User: The target is flagellar assembly factor FliW from Actinomycetes: MSHEVSHGDPADFTGSASALTLVEFAEPIAGFPNEQIYTLSTIDDAGAFFSLRAAASPELRFILTPPALFFPQYAPKLDETLLSTIGAPDESDVLLFAILTVQKSISDATANLRAPIALCRSTGRAVQVVLDDESLSFREAIDR

The starting nanobody is: EVQLVESGGGLVQAGGSLRLSCVASGIDIDSLFGAWYRQPPGNERDWVATIVVDVTRYADSVKGRFTVSRDNAKNTLYLQMNSLEPEDTATYYCWDFLNDIWGQGTLVTVSS

Backbone model:
């Protein structure tokens, strides 16, 4: 049985030939209503960490991780409205990223599994989506 | 003022070992996302290793030879480099990629 959760490896989208990819958000990220165009770049060649930086305000940046890398069972269902919003023909074109945040200790770095960024690799369009599954945490520790 | 200062570079024979240090000031080392990069002479910077919390990742060229670690009491990030090869010759940089702060680098030369 195939164990692949979401088709598409975020490292494949940015590619080894380019560390910088334009991403257009269909709706602004919550809290940042004036920023819709970002650049996505790799931090490591292993595809564990990414930087998402607002094109017009480069000091605004988010550190992202593919959630399946740290949470192999993470396989949220993506509804048809989400797919249409980013122009994805099906879930296999969608790359998921979790925003990482830092708490005061090393063990408190957390991933937002409840509201991932969904990026369509073929269109370069993205949106942050709040998932209906209440068991998913907005602040899941990554130190497993 | 946040600063990262690397040290521990030098000349070493192939097969030898070195430990690089990256001392942080103005932030606690346990609250940063750390990375090591290196720049071989005449080339671009290459990723070497990443450490976030207890999660480490390594470039294929250094896996099994290099280890990244952290000493919170000394506010220091380390890169232990074993079985060094001439191709490891580079200036090594530490990077706090959460805050986008780079150190100034420390030169490692591996002679055959």
């Amino acid at each position: 049985m195939s164990h692949e959760v979401s088709h598409g490896d975020p490292a494949d989208f940015t590619g080894s030939a380019s560390a910088l990819t334009l991403v257009e958000f269909a709706e602004p990220i919550a809290g940042f209503p004036n920023e819709q165009i970002y650049t996505l770049s790799t931090i490591d060649d292993a595809g564990a960490f990414f930087s998402l930086r607002a094109a017009a305000s480069p000091e605004l940046r988010f550190i992202l991780t593919p959630p399946a890398l740290f949470f192999p069972q993470y396989a949220p269902k993506l509804d048809e409205t989400l797919l249409s919003t980013i122009g994805a023909p099906d879930e296999s074109d969608v790359l998921l990223f979790a925003i990482l945040t830092v708490q005061k200790s090393i063990s408190d770095a957390t991933a937002n599994l409840r509201a991932p960024i969904a990026l369509c690799r073929s269109t370069g369009r993205a949106v942050q989506v709040v998932l209906d599954d209440e068991s998913l945490s907005f602040r899941e520790a990554i130190d497993r | 003022e946040v600063q990262l200062v690397e040290s521990g570079g030098g000349l070493v024979q192939a097969g030898g070992s070195l430990r690089l240090s990256c001392v942080a000031s103005g932030i606690d080392i346990d609250s940063l996302f750390g990375a090591w990069y290196r720049q071989p002479p005449g080339n671009e910077r290459d990723w070497v290793a990443t450490i976030v919390v207890d999660v480490t990742r390594y470039a294929d060229s250094v896996k099994g030879r290099f280890t990244v670690s952290r000493d919170n009491a000394k506010n220091t990030l380390y890169l232990q480099m074993n079985s060094l090869e001439p191709e490891d010759t580079a200036t090594y940089y530490c990077w706090d990629f959460l805050n986008d702060i780079w150190g100034q680098g420390t030169l490692v030369t591996v002679s055959s």

Where do they meet?

Expert: Every structure and outcome here is a prediction, with no binding measurements behind it. Numbering runs sequentially along each chain, without an antibody scheme.

The site combines a hydrophobic patch, including target Ile43, Phe49, Ile63, Leu100 and Val102, with two positive strand residues, Arg53 and Arg61. All three nanobody CDR loops and some framework residues touch FliW. Each step alters the incumbent, the best design so far.

User: What does the swap D100N do?

Expert: Binder Asp100, in CDR3, forms a salt bridge with target Arg53 and rests against Arg61. The variant is far inferior by the score. It has no reliable pose, probably because asparagine keeps the size but loses the negative charge.

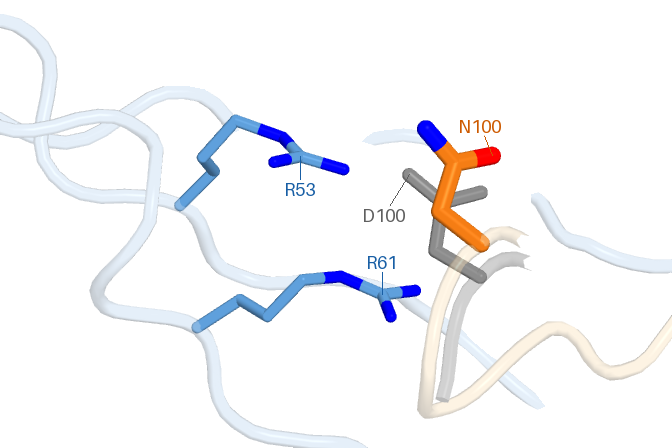
D100N is overlaid on the incumbent's pose, with the old side chain gray, the new orange, and target Arg53 and Arg61 blue. Here and below, any dashes link polar atoms that lie close in one sampled model; the text goes by what most predictions agree on, which may be fewer bonds.

User: What about R57I with L98S?

Expert: In CDR2, Arg57 touches target Leu69; in CDR3, Leu98 meets target Val102 and makes a backbone hydrogen bond to Arg61. This is a much poorer predicted binder. Its placement is uncertain; serine may sacrifice hydrophobic contact, but either swap could be responsible.

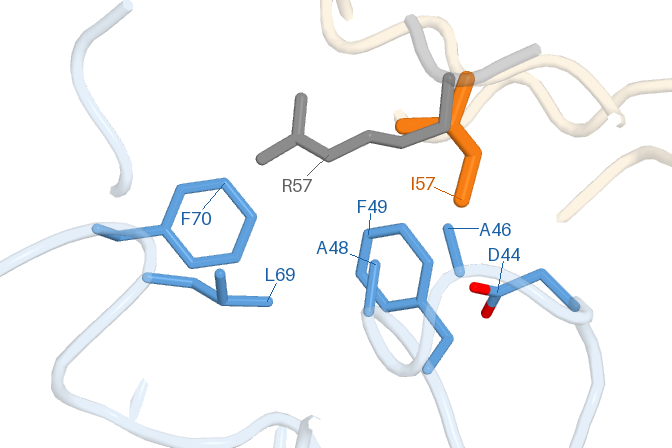
R57I appears with target Ala48, Phe49, Leu69 and Phe70.

User: And F97W with D100Y?

Expert: Binder Phe97 lies against target Ile43, Phe49 and Ile63, while binder Asp100 pairs with target Arg53. By the score, the result is far inferior. No dependable pose emerges, plausibly through added bulk, lost charge or both.

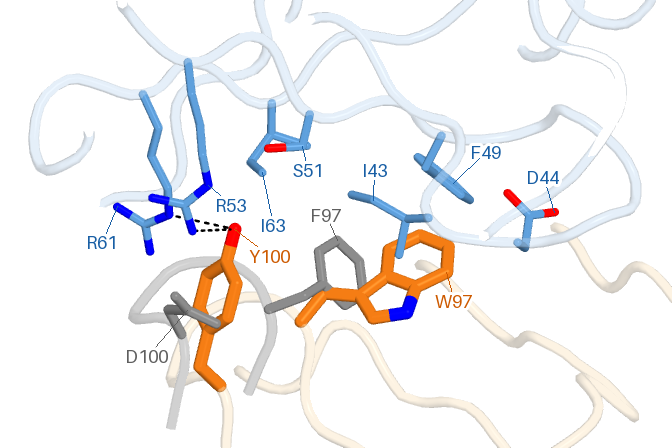
F97W and D100Y appear with target Ile43, Phe49, Arg53 and Arg61.

User: How do V53L and L98V fare?

Expert: Binder Val53, in CDR2, touches target Ala109, and binder Leu98 touches target Val102. The pair gives a much poorer predicted binder. Its docking is unresolved; both swaps stay hydrophobic, suggesting that shape matters.

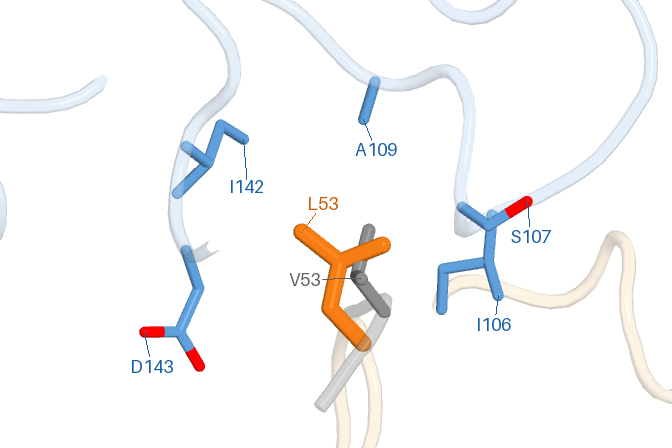
V53L is shown with target Ile106, Ala109 and Ile142.

User: What about D54G with D100E?

Expert: Binder Asp54 grazes target Asp143, and binder Asp100 bridges to target Arg53. This step is far inferior by the score, with no convincing pose. Glutamate keeps the charge, so its extra length or glycine's flexibility may be responsible.

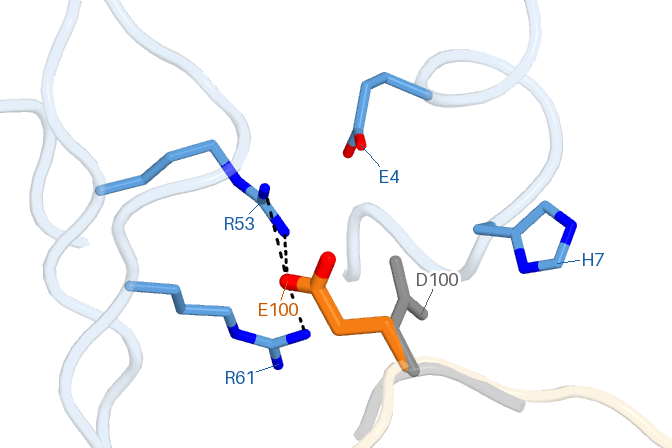
D100E is shown with target Arg53 and Arg61.

User: And F33P with L98I?

Expert: Phe33, in CDR1, contacts target Ile63, Leu100, Val102 and Ala109; binder Leu98 shares Val102. A much poorer predicted binder results, without a trustworthy placement. Losing the aromatic ring is a plausible cause, though neither swap is isolated.

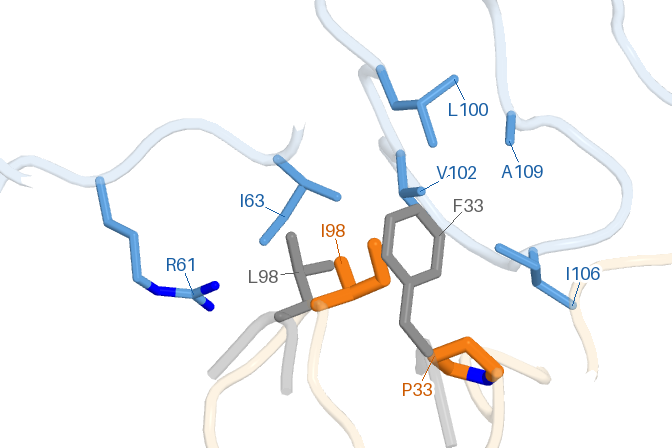
F33P and L98I appear with target Ile63, Leu100 and Val102.

User: What does F33L do?

Expert: It replaces that same ring on the hydrophobic patch and is far inferior by the score. Binder Leu33 touches target Ile106 instead, and binder Val53 leaves target Ala109. Binder Asp30 and Ser31 gain contacts with target Ser105 and Lys104, apparently too little to offset leucine's poorer coverage of the patch.

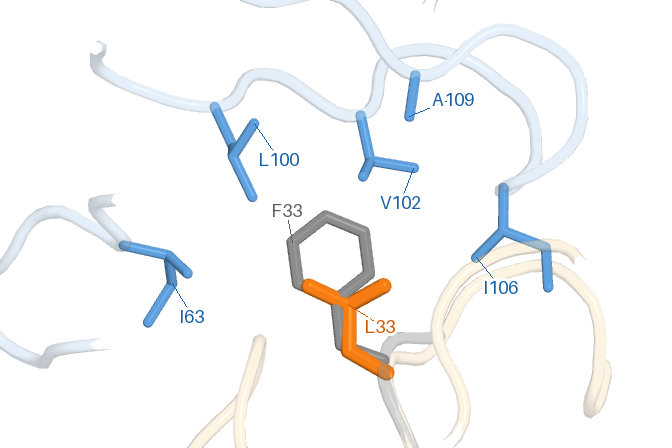
F33L appears with target Ile63, Leu100, Val102 and Ile106.

User: How about F33K with L98V?

Expert: Both original residues touch target Val102. The variant is a far poorer predicted binder, and its pose is undetermined. Placing lysine's charge among hydrophobic residues is probably costly, though the shorter valine may contribute.

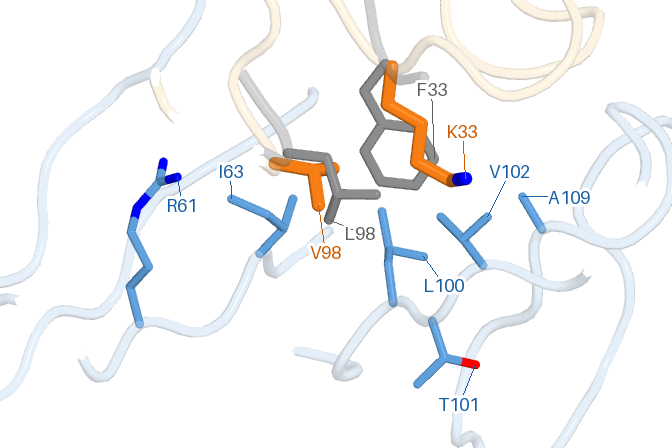
F33K and L98V are overlaid on the incumbent's pose near target Ile63, Leu100 and Val102.

User: And G34F?

Expert: Gly34, in CDR1, has no stable contact with FliW. This is a better predicted binder and becomes the incumbent. Binder Phe34 has none either, so contacts do not explain the gain; it might support the nanobody's own fold.

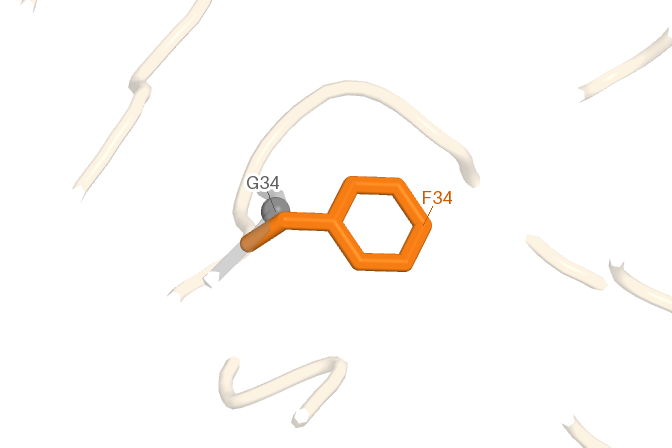
G34F is shown with no target residue near enough to draw.

User: What about V53I?

Expert: Binder Val53 now only brushes target Asp108 and Ala109. The swap proves far inferior by the score. Isoleucine reaches target Ile142, a contact that does not explain the decline; the extra bulk may fit awkwardly.

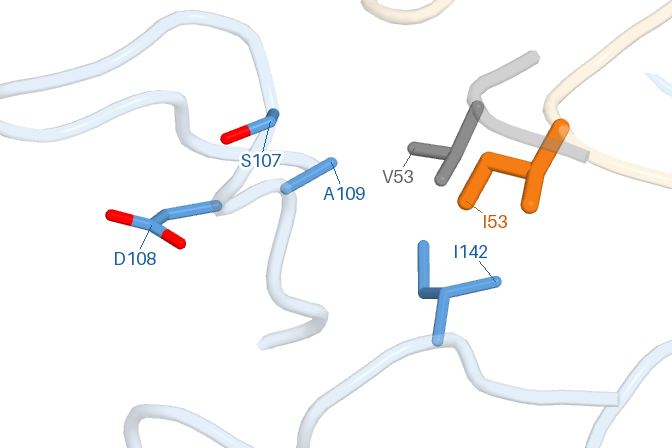
V53I appears with target Asp108, Ala109 and Ile142.

User: And D100Q?

Expert: Binder Asp100 now forms salt bridges with target Arg53 and Arg61. Glutamine makes a much poorer predicted binder. No reliable pose remains, consistent with a need for negative charge here.

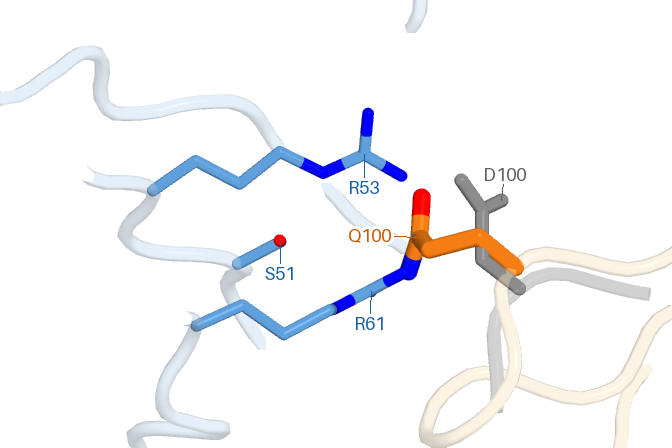
D100Q is overlaid on the incumbent's pose beside target Arg53 and Arg61.

User: How do D54N and L98E fare?

Expert: Binder Asp54 touches target Arg144, and binder Leu98 touches target Val102. Together the swaps are far inferior by the score. The pose shifts: binder Asn54 only grazes target Asp143 and Arg144, while binder Glu98 keeps Val102 and makes a backbone hydrogen bond to target Arg61. Binder Trp47 and Phe97 lose target Ala46 and Phe49 respectively, which may account for the decline.

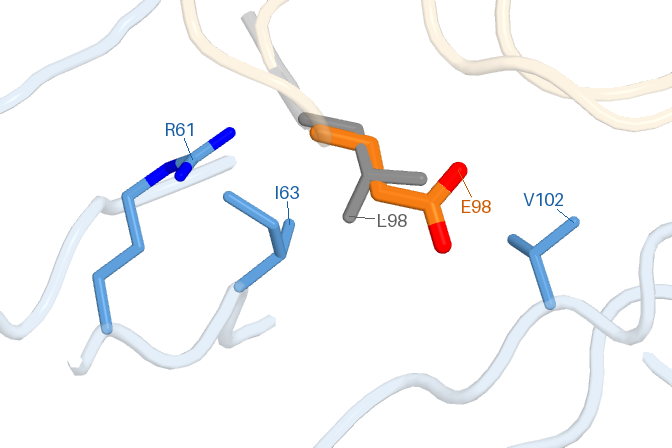
L98E appears with target Arg61, Ile63 and Val102.

User: What about D30W with V53I?

Expert: Binder Asp30 skims target Lys104, and binder Val53 skims target Asp108 and Ala109. The result is a much poorer predicted binder. Tryptophan finds no steady partner, while isoleucine meets target Asp108, Ala109 and Asp143. Binder Asp54 also nears Asp143, suggesting repulsion, though V53I is already costly alone.

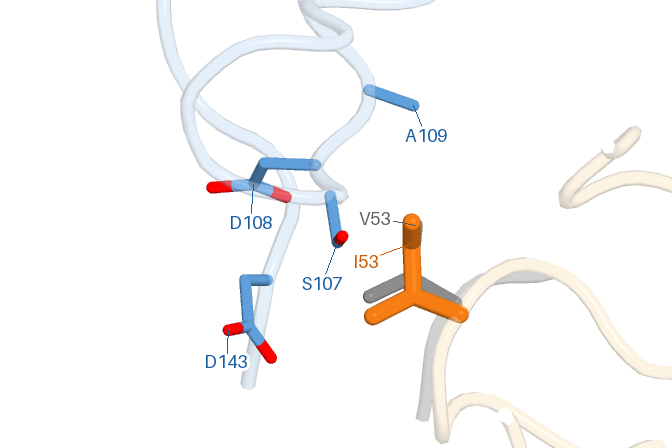
V53I is shown with target Asp108, Ala109 and Asp143.

User: And R57K?

Expert: Binder Arg57 now lightly touches target Ala48 and Leu69. The variant is superior by the score, so R57K joins G34F in the incumbent. Lysine settles against Ala48, perhaps because its slimmer tip suits that loop.

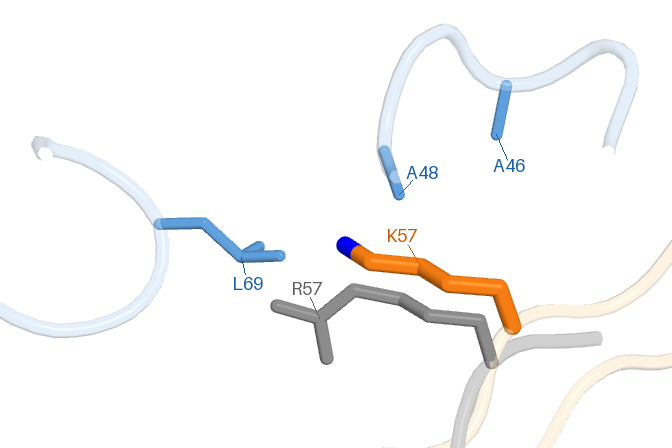
R57K appears with target Ala46, Ala48 and Leu69.

User: What does D100N do in this incumbent?

Expert: Binder Asp100 still pairs with target Arg53 and Arg61. Again the swap yields a far poorer predicted binder. Its placement is uncertain, which reinforces the charge explanation.

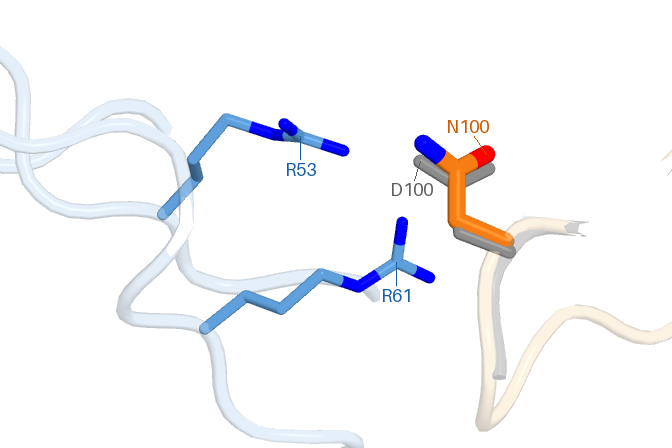
D100N is overlaid on the incumbent's pose near target Arg53 and Arg61.

User: How about L98A with D100S?

Expert: Binder Leu98 rests on target Val102, and binder Asp100 engages the same arginines. By the score, this is far inferior. No dependable pose emerges; the small replacements probably give up both hydrophobic contact and charge pairing.

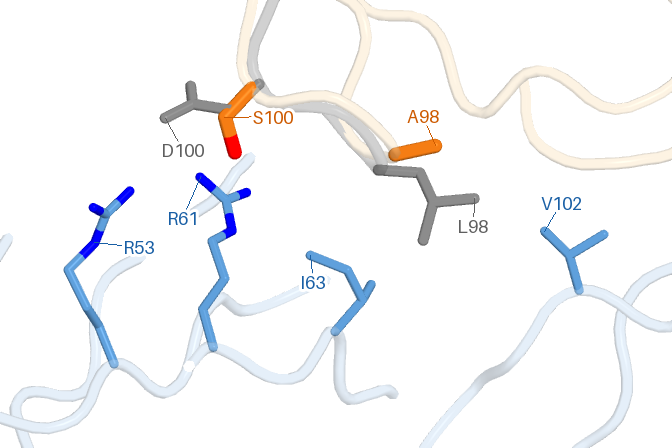
L98A and D100S are overlaid on the incumbent's pose near target Arg53, Arg61 and Val102.

User: And F97L?

Expert: Binder Phe97 covers target Ile43, Phe49 and Ile63, with a backbone hydrogen bond to Arg61. Leucine gives a much poorer predicted binder. Its docking is unresolved, suggesting that this surface needs phenylalanine's flat shape as well as its hydrophobicity.

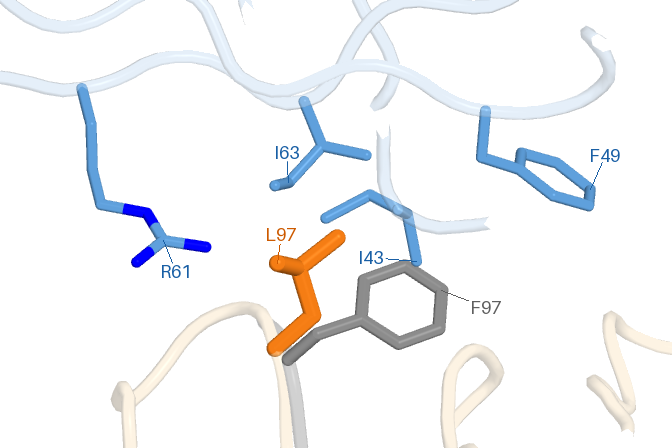
F97L is overlaid on the incumbent's pose among target Ile43, Phe49, Arg61 and Ile63.

User: What about D28S with L32V?

Expert: In CDR1, Asp28 has no steady target contact, and Leu32 touches target Asp108. The pair is superior by the score and is carried forward. The pose shifts around target Ile106: binder Val32 grazes it, Asp30 hydrogen-bonds to it backbone to backbone, and Phe33 and Val53 lie against it. Phe33 leaves target Ala109. Engaging Ile106 may explain the gain, but neither swap can be credited alone.

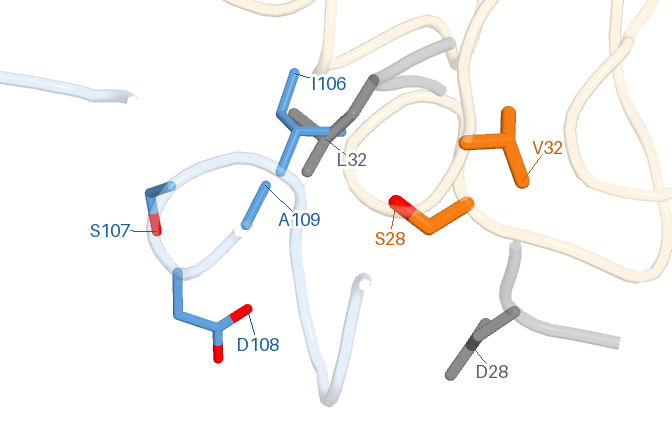
D28S and L32V are shown with target Ile106, Ser107, Asp108 and Ala109.

User: Which design is best overall?

Expert: The incumbent with D28S, L32V, G34F and R57K is a far better predicted binder than the start, and its interface is modelled with confidence.

Its sequence is: EVQLVESGGGLVQAGGSLRLSCVASGISIDSVFFAWYRQPPGNERDWVATIVVDVTKYADSVKGRFTVSRDNAKNTLYLQMNSLEPEDTATYYCWDFLNDIWGQGTLVTVSS

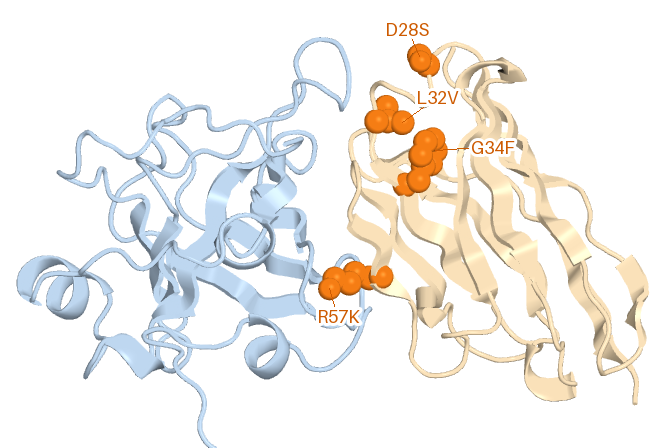
The whole complex shows FliW pale blue, the nanobody pale orange, and the changed side chains as orange spheres.

User: What does this target want from a binder?

Expert: The predictions favor phenylalanine at binder positions 33 and 97 to cover the hydrophobic patch, and aspartate at 100 beside target Arg53 and Arg61. Binder Leu98 against target Val102 looks worth keeping, although it is never swapped alone. Binder Tyr37, Trp47, Thr50, Val52, Val55 and Trp95 add contacts whose importance is untested.

Around that core, they favor binder Val53, Lys57 and Phe34, plus Ser28 with Val32, in a pose that engages target Ile106. They disfavor neutralizing binder Asp100, trading either interface phenylalanine for leucine, and enlarging binder Val53.